The target was the DNA mismatch repair protein MutS from Oscillospiraceae, possibly just one domain of it.

Target sequence: MKITRKSSSTLSVDIHGMREREAKFRLESLIENGSADITRLEIIHGFNGGTVLQSLVRSGLEAKRIKEIRPGDNSGQTIIILKQGEK

Starting binder: QEEEEEEEEGGGTTGELDDELIAFLDALLKRLKKIIKKVDDKDEVEEYLEFTLNSFDDLKKYVGPENRKAYKQAKKDFKKIIKKFKKQQ

Predicted starting complex, target first:
């Protein structure tokens, strides 16, 4: 997992090549307990050998902080919008 | 004493992620503790231990000087969780 800060509110997270179950565990943990300042995640998951990670990120994540999930600029990226100021 | 990590590239943005990384590692440990209590399958628990270890290894190079002590403390807490789990077997 490679993480890059794009702005005060945005992280880019690269999970390509990661096993689905590992990606789910690590992403849900990041989303649930990340800083309240971070409200946008740009997930780079790829689509080279299949759509398993894309499907996980777009429909398989279980985290209450998720406000919205959007397609990214291409098939290998997904955008997650997080709730701000959650209790 | 410890084997660094395999990702040797070292190109990450040091210091920009420190607070987020520590919070993330703490969240992994919190979730791991819940899994150990709920999951009876020993092999399944071992997978989550591996995922947690991989997260510590991947993020080590992004930890700046300000949070290096907190990173080491979190890794000590992780090792305590492993030790406790192994004793219960």
């Amino acid at each position: 997992m490679k993480i890059t800060r794009k702005s005060s509110s945005t992280l880019s997270v690269d999970i390509h090549g990661m096993r689905e179950r590992e990606a789910k565990f690590r992403l849900e943990s990041l989303i649930e307990n990340g800083s309240a300042d971070i409200t946008r995640l740009e997930i780079i998951h790829g689509f080279n050998g299949g759509t398993v990670l894309q499907s996980l990120v777009r429909s398989g994540l279980e985290a209450k902080r998720i406000k919205e999930i959007r397609p990214g600029d291409n098939s290998g990226q997904t955008i997650i919008i997080l709730k701000q100021g959650e209790k | 004493q410890e084997e660094e990590e395999e990702e040797e590239e070292g190109g990450g943005t040091t210091g920009e992620l420190d607070d987020e990384l520590i919070a993330f590692l703490d969240a992994l440990l919190k979730r791991l503790k819940k899994i150990i209590k709920k999951v009876d399958d020993k092999d399944e628990v071992e997978e989550y231990l591996e995922f947690t270890l991989n997260s510590f290894d991947d993020l080590k190079k992004y930890v700046g000087p300000e949070n290096r002590k907190a990173y080491k403390q979190a890794k000590k807490d992780f090792k305590k969780i492993i030790k406790k789990f192994k004793k219960q077997q």

Every binding verdict here, like every structure, came from a prediction rather than a measurement.

## Step 1: E16L/F24S/A27G

In the binder's first helix, F24 lay against target M1, R26, S29 and L30, and A27 against S29 and N33. Loop residue E16 grazed target R5. Together, the substitutions strengthened predicted binding, and this variant became the incumbent.

S24 now rested on target N33, G27 only brushed S29 and N33, and L16 had no lasting partner. Smaller side chains may have let the helix settle more comfortably, but no substitution could be credited individually.

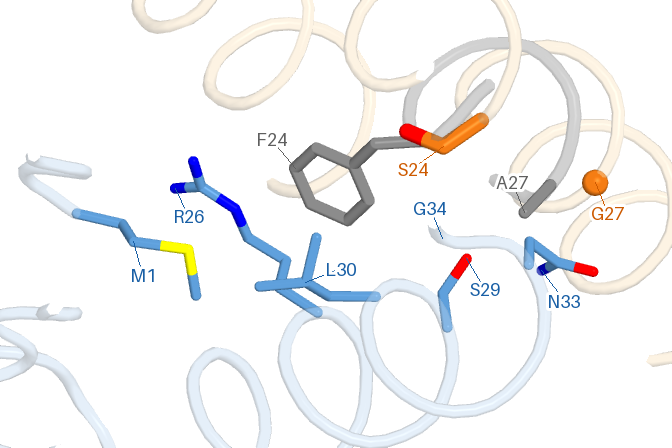
F24S and A27G near target M1, R26, S29, L30 and N33, with old side chains gray, new ones orange and target residues blue. Only one of the repeated predictions is pictured each time, with dashes for its possible hydrogen bonds; the text goes by what most predictions agree on, which may be fewer bonds.

## Step 2: L28W

L28, in the first helix, sat against target F25. The L28W variant lost predicted affinity and was dropped.

The tryptophan contacted target S29, L30 and N33 instead of F25. Its large ring probably could not fit where leucine had, and new contacts elsewhere apparently did not compensate.

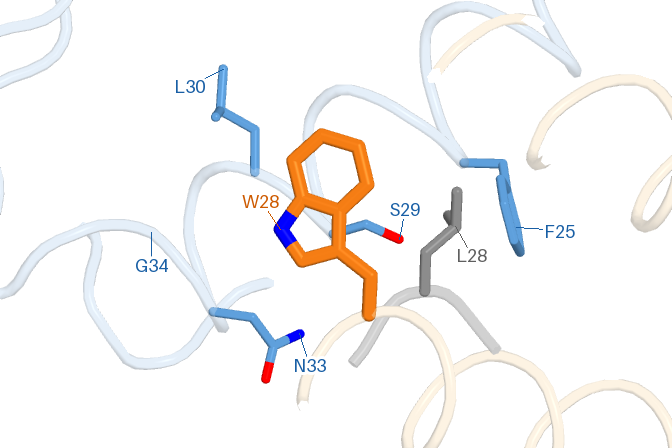
L28W with target F25, S29, L30 and N33.

## Step 3: E47N/Y48L/E50Q

On the second helix, E47 and E50 formed salt bridges with target R21 and R19 respectively, while Y48 leaned on R21 and F25. With these substitutions, the computed verdict was weaker binding, so the incumbent stayed.

N47 hardly reached target R21, L48 kept only F25, and Q50 let go of R19. A looser hold on the arginines was a plausible cause, though this step could not apportion the loss.

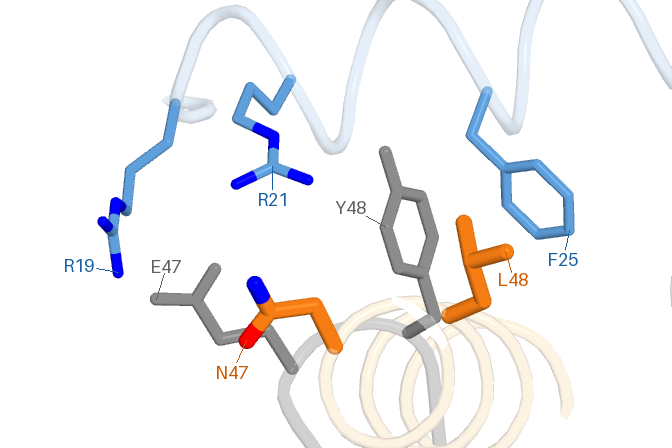
Y48L and E47N with target R19, R21 and F25.

## Step 4: E47R/F51K/D58E

Along the second helix, E47 paired with target R21, and F51 nestled among R19, R21, E22 and F25. Binder D58 bridged to target R26 and hydrogen-bonded to the M1 backbone. Introducing the substitutions sharply decreased predicted affinity, and they were discarded.

The variant could not be placed reliably, leaving its contacts unknown. Positive charges facing an arginine-rich surface probably hurt, as may the loss of the aromatic ring.

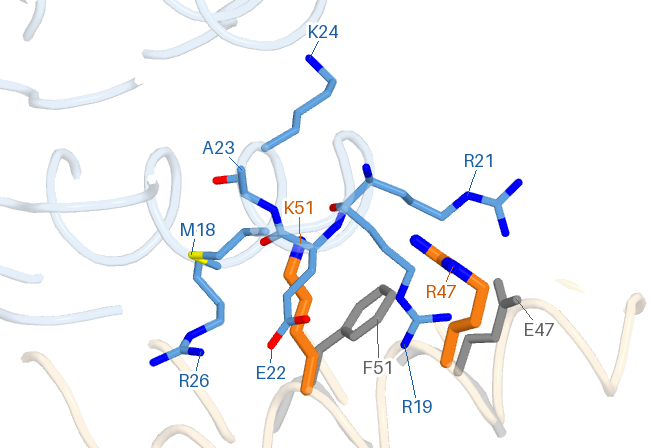
F51K and E47R, laid onto the incumbent's pose, near target R19, R21, E22 and R26.

## Step 5: F51M

Here only F51 changed, the ring lying against target R19, R21, E22 and F25. What F51M did, basically, was reduce modelled binding by a wide margin, so phenylalanine stayed.

Methionine still reached target R21, E22 and F25, but the binder shifted and its E50 lost the bridge to R19. Hydrophobicity alone seemed insufficient: a flat, rigid ring may support this patch in a way a flexible chain cannot.

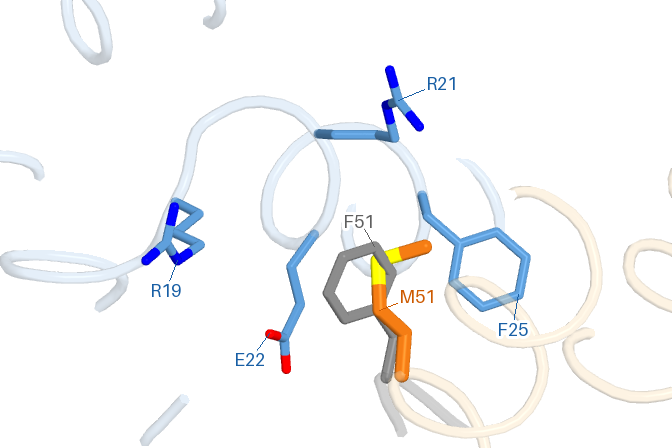
F51M with target R19, R21, E22 and F25.

## Step 6: E50Q

E50, in the second helix, made a salt bridge with target R19. E50Q left predicted binding about as it was, and the incumbent was retained.

Glutamine made no persistent contact, so that bridge looked dispensable, as solvent-exposed ion pairs often are. This pointed to E47N, Y48L or their combination as the likelier problem in step 3.

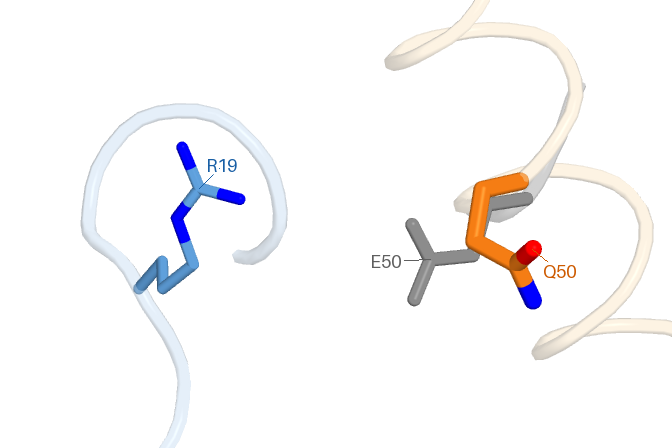
E50Q with target R19.

## Step 7: T14I/L17I/D58A

In the binder's loop, T14 skimmed target R5 and L17 rested against it, while the second helix's D58 held target R26 and the M1 backbone. The variant lost a great deal of predicted affinity and was set aside.

The pose moved, I14 had no stable partner, and I17 and A58 only grazed target R5 and R26 respectively. Losing the aspartate's polar anchoring was a reasonable suspect, but it was never tested alone.

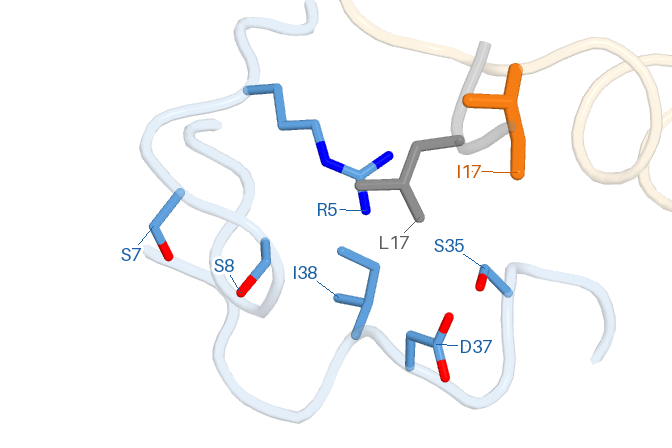
L17I with target R5, S7, S8, S35, D37 and I38.

## Step 8: R31N/I35F/S55E

In the first helix, R31 lay along target E28 and S29, forming a salt bridge with E28, and I35 touched F25. The second helix's S55 hydrogen-bonded to target R26. The predicted verdict was severe impairment, and nothing was carried forward.

No trustworthy binding arrangement emerged. A lost charge pair or crowding by the larger residues at 35 and 55 could have contributed, but there were no contacts to check.

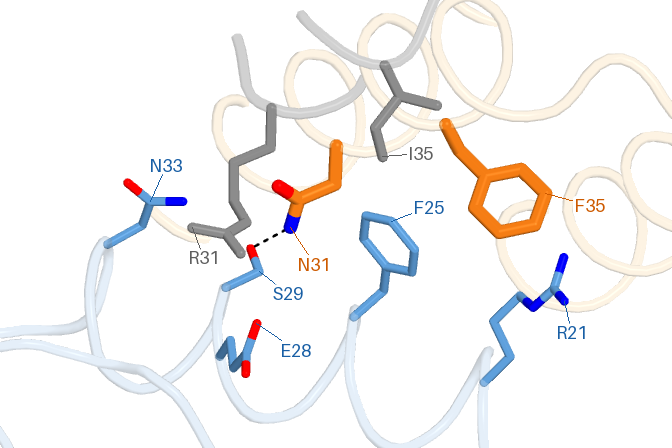
R31N and I35F with target R21, F25, E28, S29 and N33.

## Step 9: L17Q

Loop residue L17 rested against target R5. Introducing L17Q increased predicted affinity, and the variant became the incumbent, keeping the substitutions from step 1.

Glutamine had no regular contact with the target, so its contacts did not explain the gain. A polar residue may simply have suited an exposed loop better than leucine.

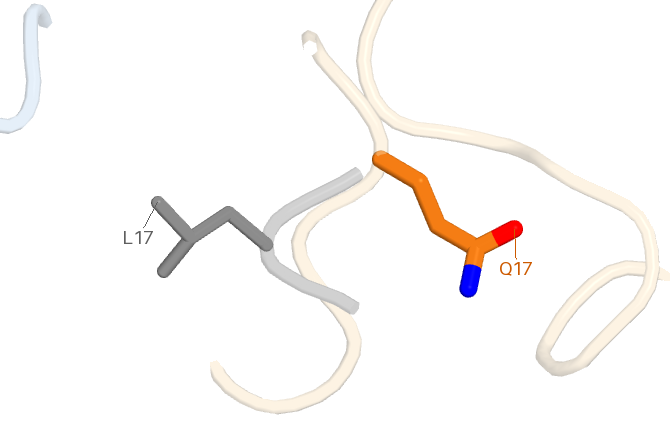
L17Q, with the old binder laid onto the new pose and no target residue near enough to draw.

## Step 10: D18N/E47G/Y48F

In this incumbent, loop residue D18 paired with target R5, E47 bridged to both R19 and R21, and Y48 contacted R21 and F25. What the substitutions did was greatly reduce predicted binding, and they were rejected.

N18 and G47 made none of those salt bridges, and F48 retained only target F25. Poorer charge complementarity was a likely cause, and glycine may also have destabilized the second helix.

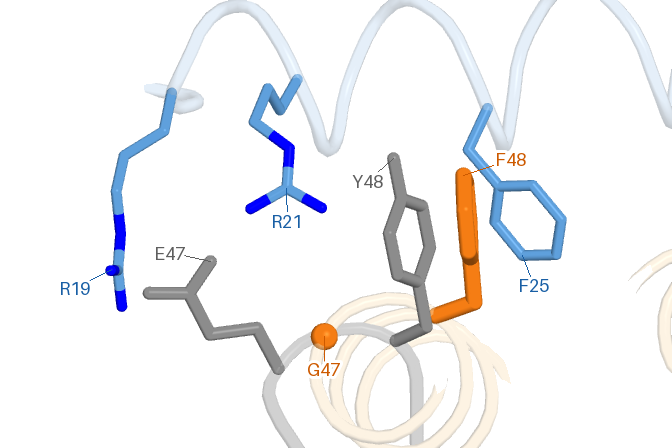
Y48F and E47G with target R19, R21 and F25.

## Step 11: E44K

E44, early in the second helix, lay against target R21. E44K markedly weakened predicted binding, so glutamate stayed.

Lysine found no lasting partner, and farther away binder D18 lost its bridge to target R5 and E20 its hydrogen bond to S35. The simplest reading was that a positive charge beside target R21 was repelled.

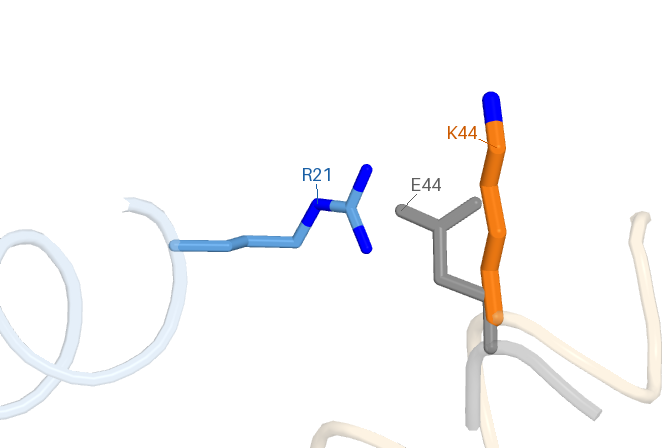
E44K with target R21.

## Step 12: I35E

I35, in the first helix, touched the ring of target F25. The I35E variant lost predicted affinity and was not kept.

Glutamate still contacted F25, but the binder repositioned, forming some new contacts while its D18 and E20 lost their bridges to target R5. A carboxylate is costly to shield from water and probably suited the aromatic surface less well than isoleucine.

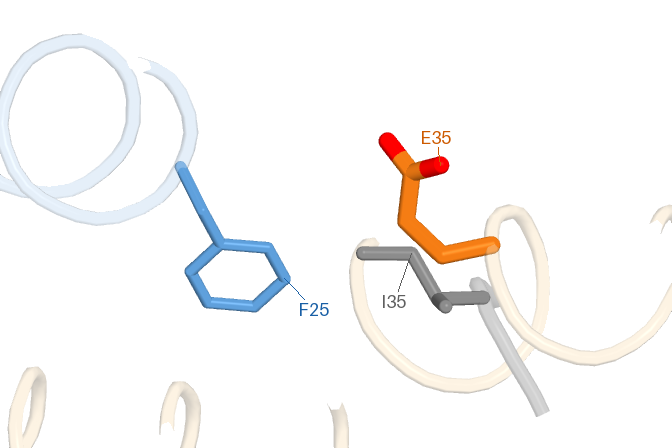
I35E with target F25.

## Step 13: R31K/E44D/Y62H

Binder R31 engaged target E28 and S29, E44 touched R21, and Y62, farther along the second helix, hydrogen-bonded to the backbone of target I3. The computed verdict was much weaker binding, leaving the incumbent in place.

K31 bridged to target E28 and E32 and touched F25 and S29, while D44 bridged to R21. However, binder H62 and L21 both lost hold of target I3, and D18 lost R5. Those losses may have outweighed the new ion pairs, though no substitution was isolated.

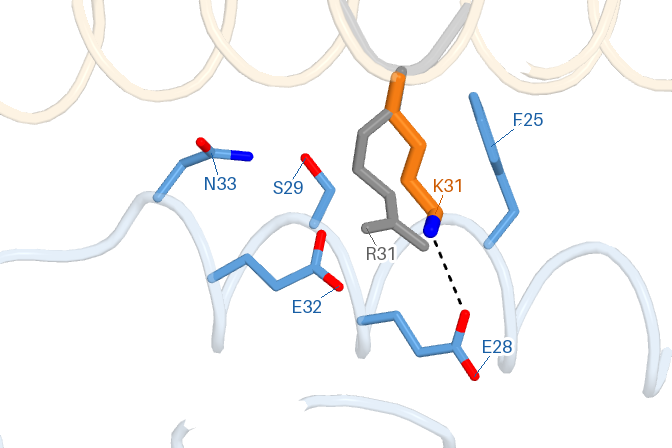
R31K with target F25, E28, S29 and E32.

## Step 14: S55A

S55, in the second helix, formed a hydrogen bond with target R26. Introducing S55A decreased predicted affinity, so serine stayed.

Alanine made only glancing contact with R26. Since the change removed just a hydroxyl and the other contacts held, that hydrogen bond probably mattered.

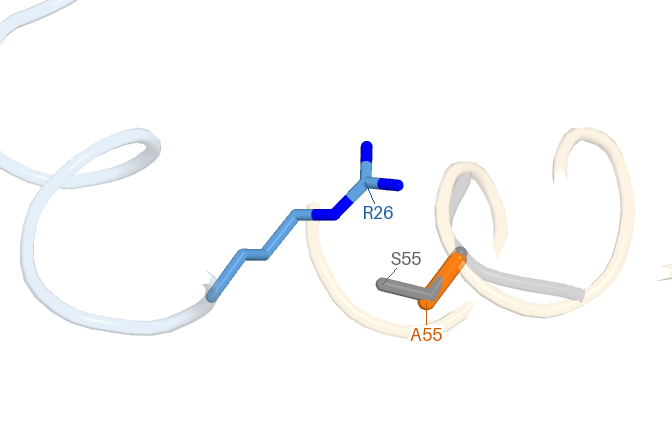
S55A with target R26.

## Step 15: T13L/Q17L/F51I

Loop residues T13 and Q17 had no consistent target contact, while F51 sat against target R21, E22 and F25. What this set did was cut modelled binding steeply, and it was discarded.

L13 remained unengaged, L17 returned to target R5, and I51 touched R21, E22, F25 and now R26. Losing the ring and undoing step 9 were both plausible causes.

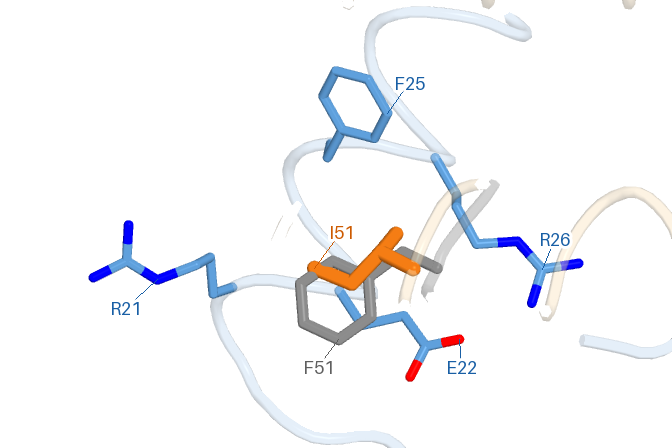
F51I in the triple variant, with target R21, E22, F25 and R26.

## Step 16: F51I

This time F51, the partner of target R21, E22 and F25, changed with the loop sequence intact. F51I alone greatly weakened predicted binding and was rejected.

Isoleucine kept those neighbors and added R26, while binder D18 and L21 lost target R5 and I3 respectively. This substitution could therefore account for much of step 15. As with methionine, touching the same residues apparently did not replace the ring's shape.

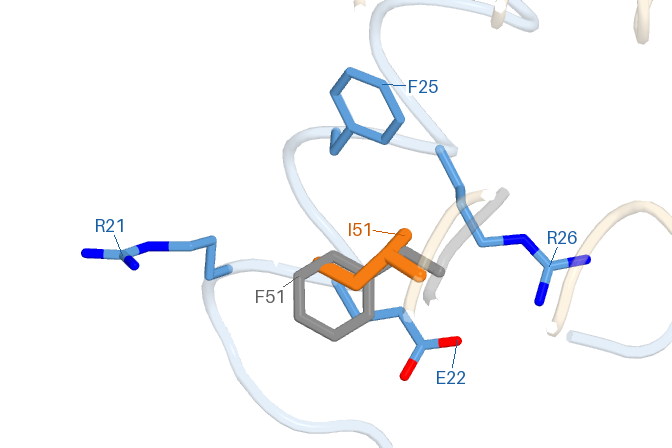
F51I alone, with target R21, E22, F25 and R26.

## Step 17: K42P

K42, near the start of the second helix, had no sustained contact with the target. The K42P variant lost predicted affinity, so lysine stayed.

Proline made no contact either. In the loop, binder Q17 came against target R5 as D18 lost its bridge there. The effect was presumably indirect, perhaps because proline distorted the helix carrying much of the interface.

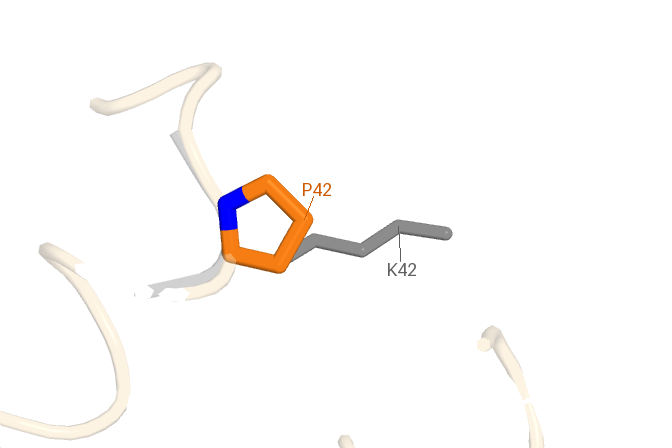
K42P, with no target residue near enough to draw.

## Step 18: L59H

L59, in the second helix, only brushed target I3. With L59H, the predicted verdict was a large impairment, and the incumbent stood.

Histidine did not engage the target. Binder L21 lost target I3 and D18 lost R5, although L16 picked up I3. Leucine may have supported the binder's own hydrophobic packing, which a polar ring could have disturbed.

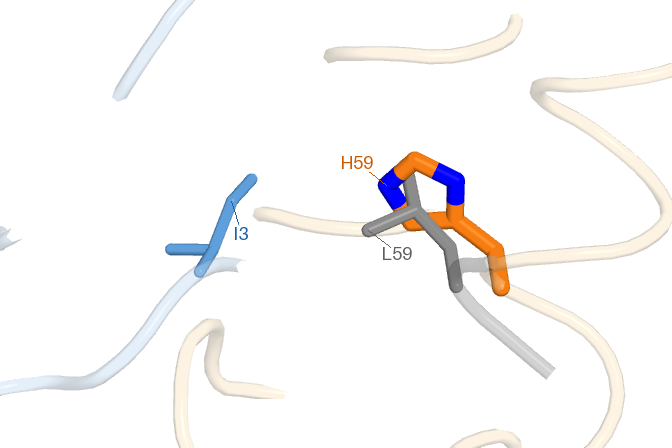
L59H with target I3.

## The final design and what the target favored

The best design came from step 9 and carried E16L/L17Q/F24S/A27G. Its predicted binding was far better than the starting binder's, with a confidently modelled interface.

Final sequence: QEEEEEEEEGGGTTGLQDDELIASLDGLLKRLKKIIKKVDDKDEVEEYLEFTLNSFDDLKKYVGPENRKAYKQAKKDFKKIIKKFKKQQ

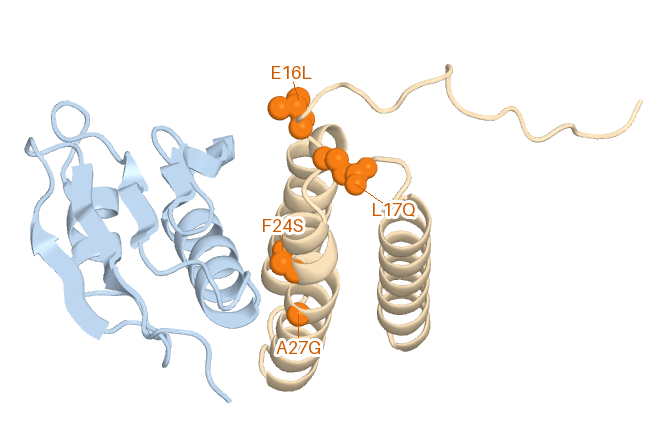
The final complex, with the target pale blue, the binder pale orange and side chains that differ from the start as orange spheres.

The predictions favored a hydrophobic cluster around target F25, formed by binder L28, I35, Y48 and F51. The clearest preference was phenylalanine at 51, where neither methionine nor isoleucine came close. Leucine was preferred to bulky tryptophan at 28, and isoleucine to charged glutamate at 35.

Around that cluster, they favored acidic and hydrogen-bonding side chains facing the target's arginines: binder E44 and E47 near R21 and R19, S55 and D58 at R26, and D18 at R5. Single substitutions supported E44 and S55, whereas E47, D58 and D18 changed only in combinations, and the charge on E50 was dispensable. Binder R31 also paired with target E28, N54 bonded to E22, and L21 and Y62 held I3, though none was tested alone.

At the edge, the predictions favored polar glutamine at binder position 17 and, as a package with L16, small residues at 24 and 27. They argued against positive charge near target R21, proline at binder position 42 and histidine in place of L59, and extra contacts alone were no sign of better predicted binding.